# Minibinder variants against an SRPBCC domain-containing protein

Our target was an SRPBCC domain-containing protein, with this sequence: MTANATKRITFERTYTAPLEDVWELWTTKDGIESWWGPEGFSVTVHELDLRAGGLMRYAMTATAPDQVAGMKQAGLPLTSEARLTYSEVTPQRRLGYTTVVDFIQGVAPYDVSTLVELHPNGQAVRMVVTSDAMHSEEWTKRASQGLESQLGKLSKRFQR

The starting binder was: SRKARLTAEMIQLLVEIAPVVGPDEPDETFKEYFKIAMKMFNHGEDLEDVVSALKDILEKAKQ

Co-folded model of the target and the binder:
């Protein structure tokens, strides 16, 4: 059951950086691995088919020491596989992708679409990231906070 | 540490969820809900939020 799919999340930042550098952080194995993934996890990209309908398949590995220790003691795997499907690839301008939310009890699986827009202006690039809302306001708020945290890691790449 | 306590709580919740949700297959249900927790992390949930979500799952399963 899908609810509130039309309420979108938007994140915007401007970087003093070459357009191609920002694009590469989103679209190359090394670029993605340098910032992608939830807090406390690192990412390894296994498949990167950068075209509409193409797949990004990756693994996330727990790295936070206290979390790792607890998971190991419980005999749990530290690495989990994830994927997304690209919906739009316009080099150095637009990157669209879709993830599937299929882990919510009592809610039928549904798609969340994300669009990354890069707007160059002289020595700067304005990046706008727009994502679908999730099935509830609470889950959308958490996703918004997670997206902001994740994109903060991308932003830090340009502060050095 | 806070992360150690929350990780232990997450694991304990998974242990409690398994026999309630999947009494016929508790080991497989445990693995299933661990994968659900990992998907929550991948969709932006932090450890506190994952614990909170698992509590909600357990509470609803007991109704």
């Amino acid at each position: 059951m899908t609810a509130n799919a039309t309420k979108r999340i938007t994140f915007e930042r401007t970087y003093t950086a070459p357009l191609e550098d920002v694009w590469e952080l989103w679209t190359t194995k090394d670029g993605i691995e340098s910032w992608w993934g939830p807090e406390g996890f690192s990412v390894t990209v296994h498949e990167l088919d950068l075209r509409a309908g193409g797949l990004m398949r990756y693994a996330m590995t727990a790295t936070a020491p206290d979390q790792v220790a607890g998971m190991k003691q419980a005999g749990l795997p530290l690495t989990s596989e994830a994927r997304l499907t690209y919906s739009e690839v316009t080099p150095q301008r637009r990157l669209g992708y879709t993830t599937v939310v299929d882990f919510i009890q009592g809610v039928a699986p549904y798609d969340v679409s994300t669009l990354v827009e890069l707007h160059p202006n002289g020595q700067a690039v304005r990046m706008v990231v727009t994502s679908d809302a999730m099935h509830s306001e609470e889950w959308t708020k958490r996703a918004s906070q997670g997206l902001e945290s994740q994109l903060g890691k991308l932003s830090k790449r340009f502060q050095r | 540490s806070r992360k150690a306590r929350l990780t232990a709580e997450m694991i304990q919740l998974l242990v409690e969820i398994a026999p309630v949700v999947g009494p016929d297959e508790p080991d497989e249900t445990f693995k299933e809900y661990f994968k659900i927790a990992m998907k929550m992390f991948n969709h932006g949930e932090d450890l506190e939020d994952v614990v909170s979500a698992l509590k909600d799952i357990l509470e609803k399963a007991k109704q």

Nothing here was measured at the bench; every structure and every effect on binding was computed.

## The binder's second helix and the loop beyond it

Let's begin with F34K, in the binder's second helix. Relative to the starting design, our first running best, predicted affinity was sharply lowered. The binder's Phe34 had nestled against Met71, Leu76 and Pro77 of the target, and with lysine there, the binder could not be placed reliably. A charged side chain was probably a poor match for so greasy a patch.

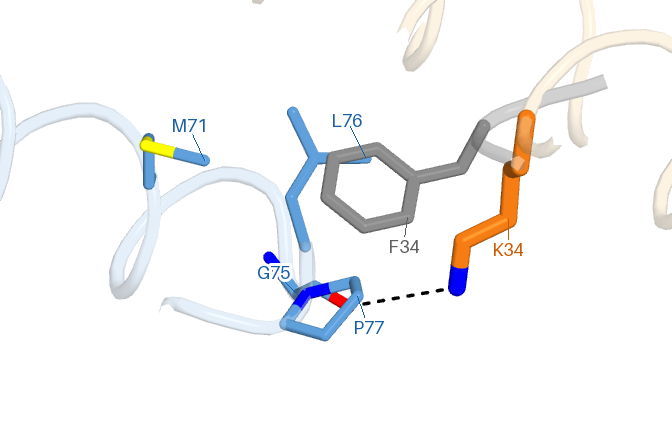
F34K beside target Met71, Leu76 and Pro77, with the old side chain in gray, the new one in orange and the target's residues in blue. Throughout, dashed lines are the polar contacts of just the one model drawn; a bond that most other predictions lack is treated as absent in the text.

The I36W variant was predicted to engage the target far less strongly than the running best did. Ile36, on the same binder helix, had rested against the target's Phe103, whereas tryptophan left the binding arrangement uncertain. Both side chains are hydrophobic, so I would suspect that the larger ring lacked room.

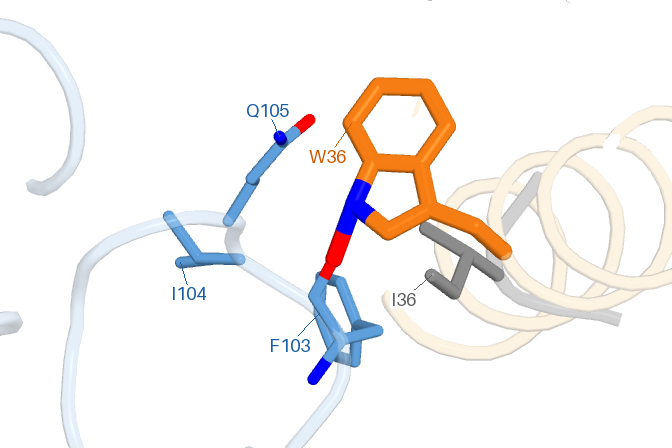
I36W near target Phe103, Ile104 and Gln105.

Following N42F, toward the end of that helix, the modelled complex showed impaired binding. The binder's Asn42 had touched target Met60 and hydrogen-bonded to target Tyr58. Phenylalanine kept the methionine contact and reached the target's Ala82, but it could not form the hydrogen bond. The added packing apparently did not repay that loss.

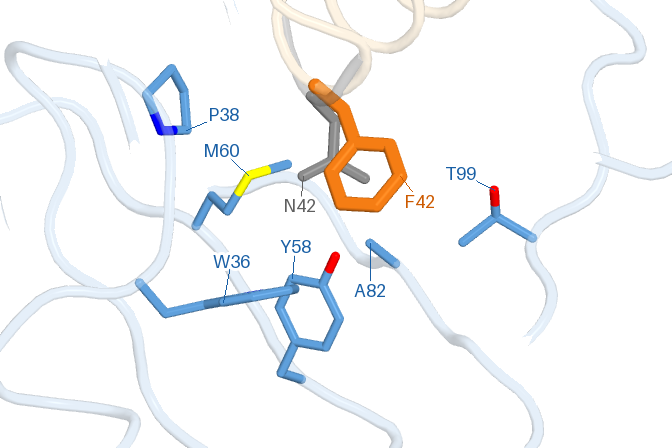
N42F among target Tyr58, Met60 and Ala82.

D46L, in the loop after the second helix, is worth a look, because it improved predicted binding. The binder's Asp46 had no lasting contact with the target, while leucine just grazed target Gln145, Gly146 and Ser149. Nearby, binder Met38, Asn42 and His43 gained contacts with target Met60, Ala82 and Met134, respectively, although binder Glu45 lost its salt bridge to target Arg142. The benefit may have come partly from better seating of the neighboring helix. This design became the running best, and D46L was carried forward.

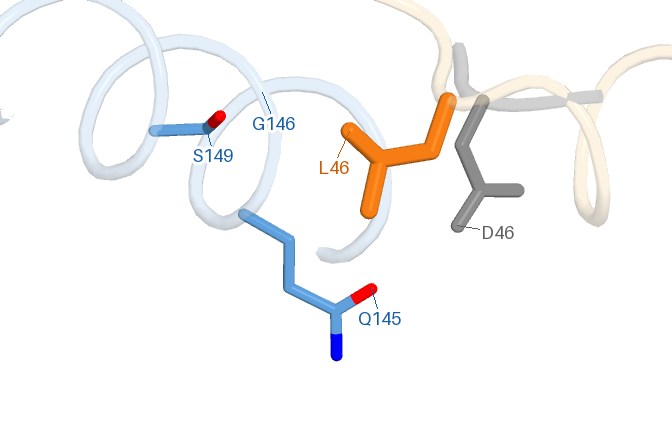
D46L alongside target Gln145, Gly146 and Ser149.

Computed binding by the M38W variant trailed far behind that of the running best. Met38, in the binder's second helix, had fitted against Phe41, Met60 and Ser80 on the target's strands. With tryptophan, no dependable complex emerged. Methionine can bend to follow a surface, and a broad, rigid ring probably could not do so here.

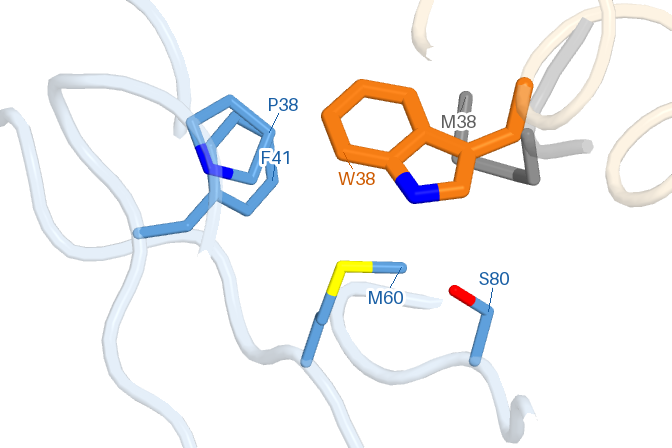
M38W with target Pro38, Phe41, Met60 and Ser80.

E45Q, in the binder's loop, made for a looser binder than the running best, according to the prediction. Like the glutamate, glutamine lay against target Trp139 and Arg142, and it even hydrogen-bonded to that arginine. Farther away, binder Ser1 and Ala4 let go of target Asp66, binder Ile11 traded target Gly70 for Met71, and binder Lys3 met target Glu39. The local contacts did not explain the decline.

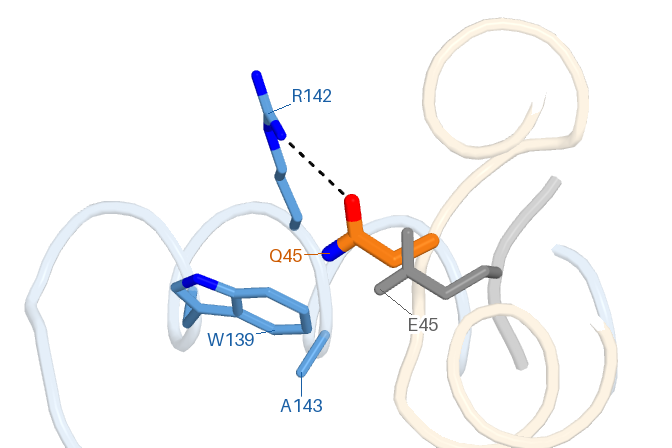
E45Q next to target Trp139, Arg142 and Ala143.

## Around the target's Leu76, Arg142 and Phe41

Now consider F30L, early in the binder's second helix. Relative to the running best, predicted affinity was lowered. Leucine still touched the target's Leu76, as phenylalanine had. However, binder Ile11 shifted from target Ala74 to Met71, binder Met38 lost target Met60, and binder Ser1 lost its hydrogen bond to target Asp66. The smaller side chain may have supported the surrounding interface less well.

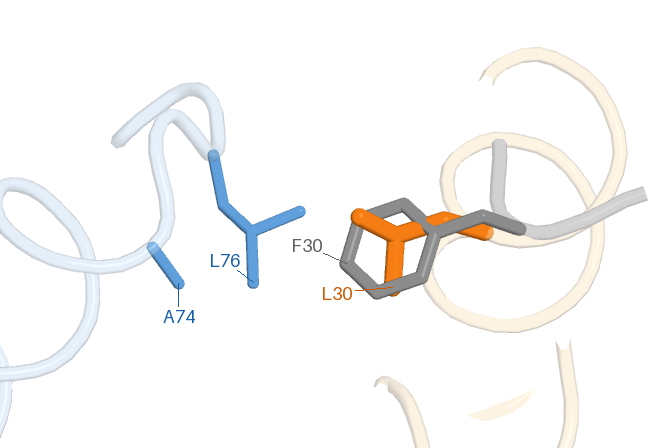
F30L near target Ala74 and Leu76.

The F30I variant engaged the target less strongly in the calculations than the running best did. Isoleucine failed to keep the contact with target Leu76, and a new one between binder Lys3 and target Glu39 did not make up for it. Together, these two designs suggested that being hydrophobic was not enough here, and that the ring's reach or shape mattered.

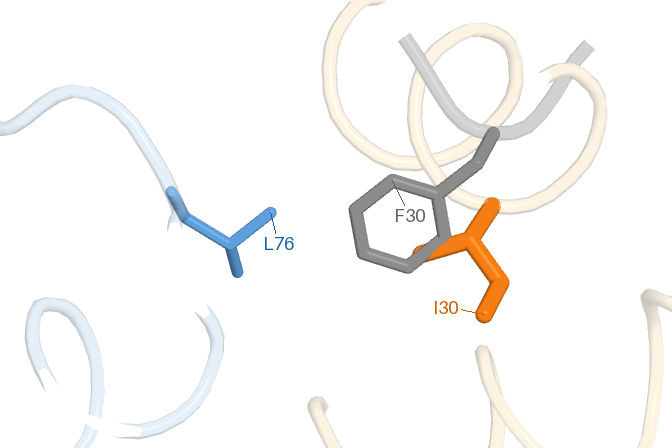
F30I beside target Leu76.

Following D49A, in the binder's third helix, the complex showed severely impaired predicted binding. The aspartate had lain against the target's Arg142, and with alanine, the binder's position was in doubt. A negative charge near that arginine may have helped, although the original contact was not a salt bridge and hardly explained so large an effect.

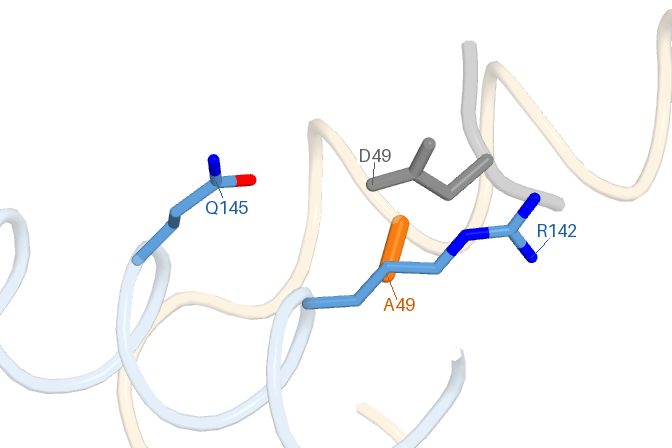
D49A with target Arg142 and Gln145.

F41D, back in the second helix, deserves a look, because it greatly impaired modelled binding. The binder's Phe41 had pressed against Pro38 and the target's own Phe41. The aspartate variant gave no trustworthy arrangement, presumably because it removed a broad nonpolar face and put a charge where shedding water would be costly.

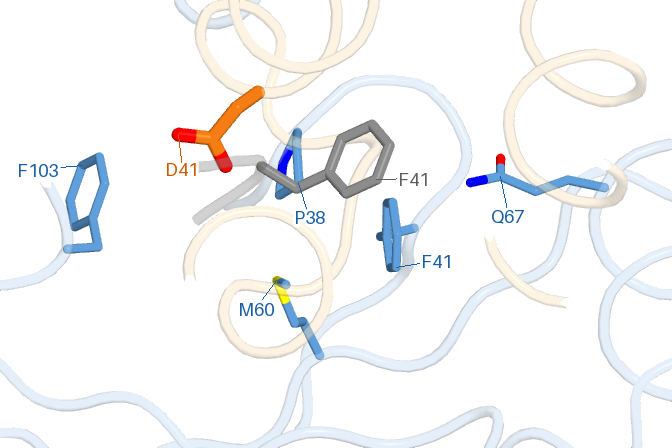
The F41D variant laid onto the earlier design's pose, near target Pro38, Phe41 and Met60.

## The binder's first helix and the region around its His43

Predicted binding by the K3R variant surpassed that of the running best. Lys3, in the binder's first helix, had formed a salt bridge with target Glu39. Arginine kept it, added another to target Asp66, and lay along target Ala64, Asp66 and Gln67, while binder Ala4 lost its contact with that aspartate. Arginine's broad charged tip seemed well suited to spanning this acidic patch. K3R joined D46L in the new running best.

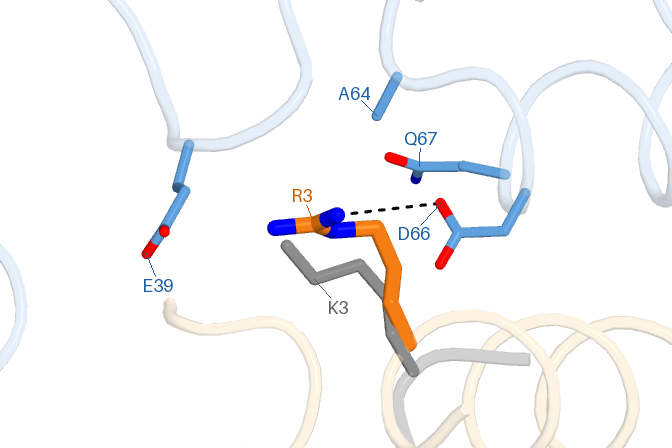
K3R among target Glu39, Ala64, Asp66 and Gln67.

H43W, at the end of the second helix, was expected to make a far looser binder than the running best. The binder's His43 had tucked against target Val101 and Phe103, but with tryptophan the partners found no convincing fit. My reading is that the space suited a small ring and could not take a large one.

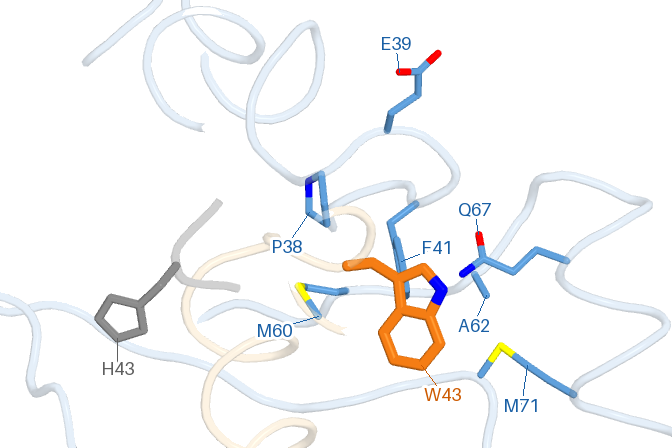
The H43W variant laid onto the earlier design's pose, with target Pro38, Phe41, Met60 and Met71 among the residues drawn.

Next, take E45D, in the binder's loop. Predicted affinity was neither clearly raised nor lowered relative to the running best. Glutamate had leaned on target Trp139 and Arg142, whereas the shorter aspartate only brushed those residues and target Ala143. Perhaps glutamate's closer contact had brought little net benefit.

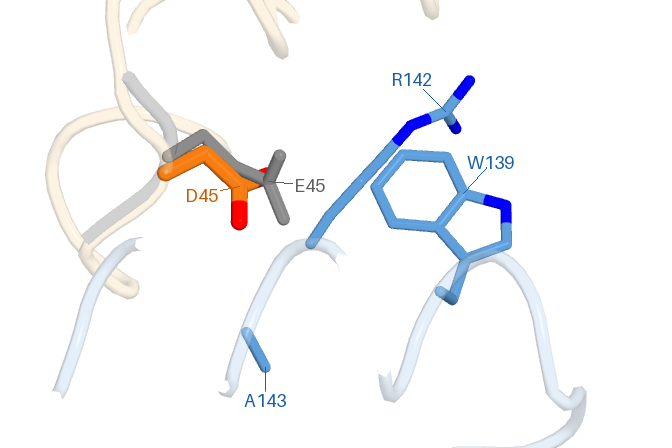
E45D beside target Trp139, Arg142 and Ala143.

The R3F variant was computed to hold the target less strongly than the running best did. Phenylalanine touched target Glu39 but gave up the arginine's salt bridges and its contacts with target Ala64, Asp66 and Gln67. Binder Ala4 regained target Asp66. A bulky, uncharged ring was probably a poor partner for this polar surface.

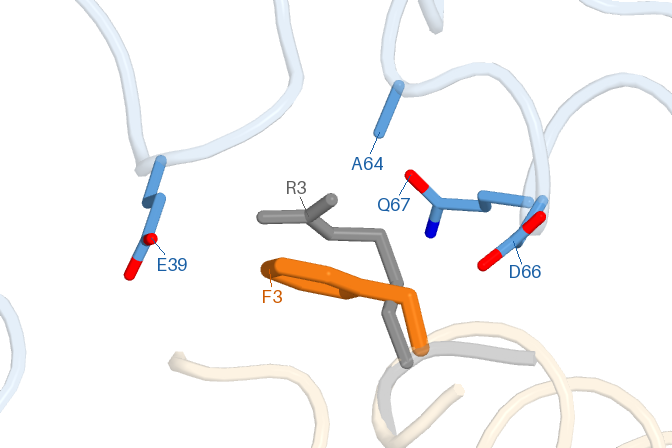
R3F near target Glu39, Ala64, Asp66 and Gln67.

Following R3P, the modelled complex showed essentially unchanged binding. Proline also gave up the salt bridges, but it sat against target Glu39 and Gln67. Binder Ser1 and Thr7 gained hydrogen bonds to target Asp66 and Gln67, respectively, and binder Ala4 returned to that aspartate, while contacts with target Gly70, Met71 and Ser80 slipped away. Proline is often comfortable at the start of a helix, and the rearranged contacts may have compensated for the missing charge. The running best kept its arginine.

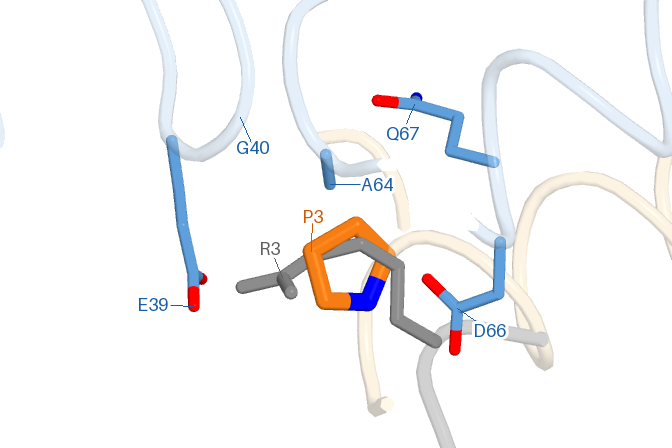
R3P with target Glu39, Asp66 and Gln67.

## Around the target's Trp139, Arg142 and Gln105

A53V, in the binder's third helix, is worth a moment, because it left predicted binding about where it was. Alanine had touched target Trp139, and valine reached target Arg142 as well. Meanwhile, binder Glu45 lost contact with that tryptophan, and binder Ser52 lost its hydrogen bond to that arginine. The gain and losses appeared to cancel, and the mutation was not kept.

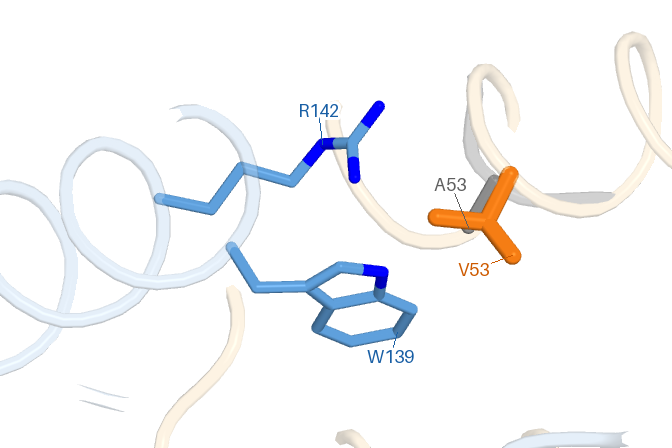
A53V next to target Trp139 and Arg142.

Computed binding by the D56R variant fell far short of the running best. Asp56, also in the binder's third helix, had formed a salt bridge with target Arg142 while sitting near the like-charged target Glu138. Arginine reversed this, pairing with the glutamate and approaching the positive charge. Binder Ser52 and Ala53 lost their holds on target Arg142 and Trp139, respectively, although binder Glu45 gained a salt bridge to that arginine and binder Ala4 touched target Asp66. The pairings were apparently not interchangeable, perhaps because the original one helped seat the third helix.

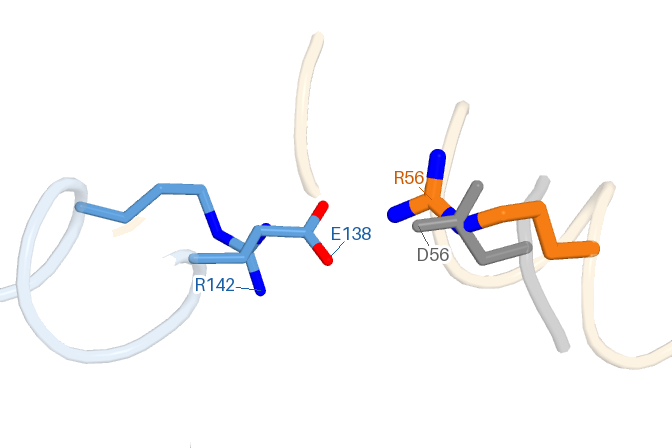
D56R with target Glu138 and Arg142.

Y33L, in the second helix, was predicted to loosen binding relative to the running best. The binder's Tyr33 had hydrogen-bonded to the target's Gln105, while leucine made no persistent contact. Shorter and without a hydroxyl group, it probably had little to offer this polar loop residue.

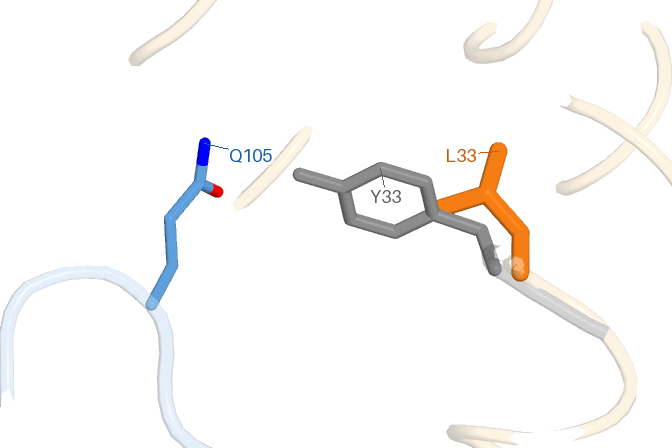
Y33L beside target Gln105.

Consider E45I, in the binder's loop. Relative to the running best, predicted affinity was greatly raised. Isoleucine kept the glutamate's contacts with target Trp139 and Arg142 and also settled against target Ala143. Remember that glutamine had done worse here and aspartate about the same, so removing the charge or shortening the side chain seemed insufficient alone. More likely, a branched hydrocarbon suited the surface formed by the tryptophan ring, the alanine and the arginine's stem. This mutation was kept.

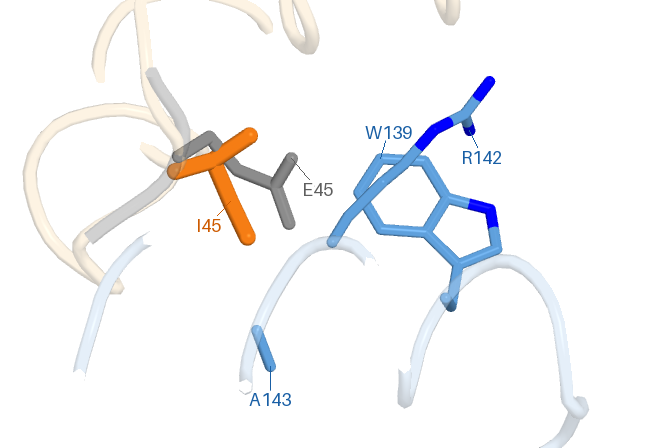
E45I among target Trp139, Arg142 and Ala143.

## The interface as a whole

The best design overall carried K3R, D46L and E45I. It was predicted to bind far better than the start, and its interface was modelled with confidence.

Its sequence was: SRRARLTAEMIQLLVEIAPVVGPDEPDETFKEYFKIAMKMFNHGILLEDVVSALKDILEKAKQ

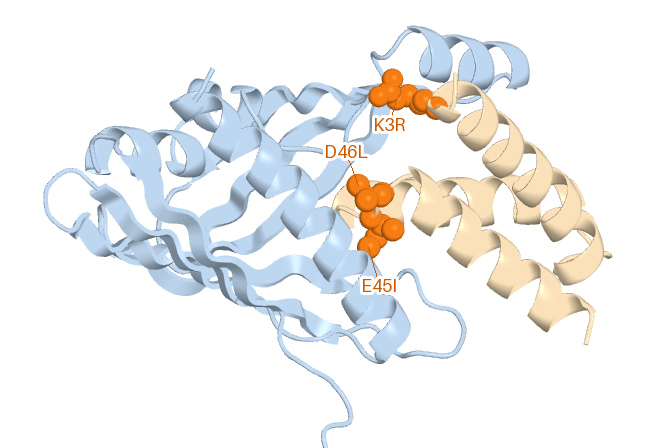
The whole final complex, with the target in pale blue, the binder in pale orange and the side chains that differ from the start as orange spheres.

So what did this target want from a binder? Along the binder's second helix, the predictions favored phenylalanines at 30 and 34, against the target's Leu76 patch, and at 41, against the target's Pro38 and Phe41. They favored moderate size at binder Ile36, Met38 and His43, and side chains able to hydrogen-bond at binder Tyr33 and Asn42.

In the binder's loop, they preferred hydrophobic residues, above all isoleucine at 45 against target Trp139, Arg142 and Ala143, with leucine beside it at 46. In the third helix, they favored keeping aspartates at 49 and 56, facing target Arg142. At binder position 3, arginine suited the target's Glu39 and Asp66, though proline did about as well.

The changes to avoid, by these predictions, were a charge at binder position 34 or 41, tryptophan at 36, 38 or 43, smaller aliphatic side chains at 30 or 33, phenylalanine at 3 or 42, and the removal or reversal of the negative charges at 49 and 56.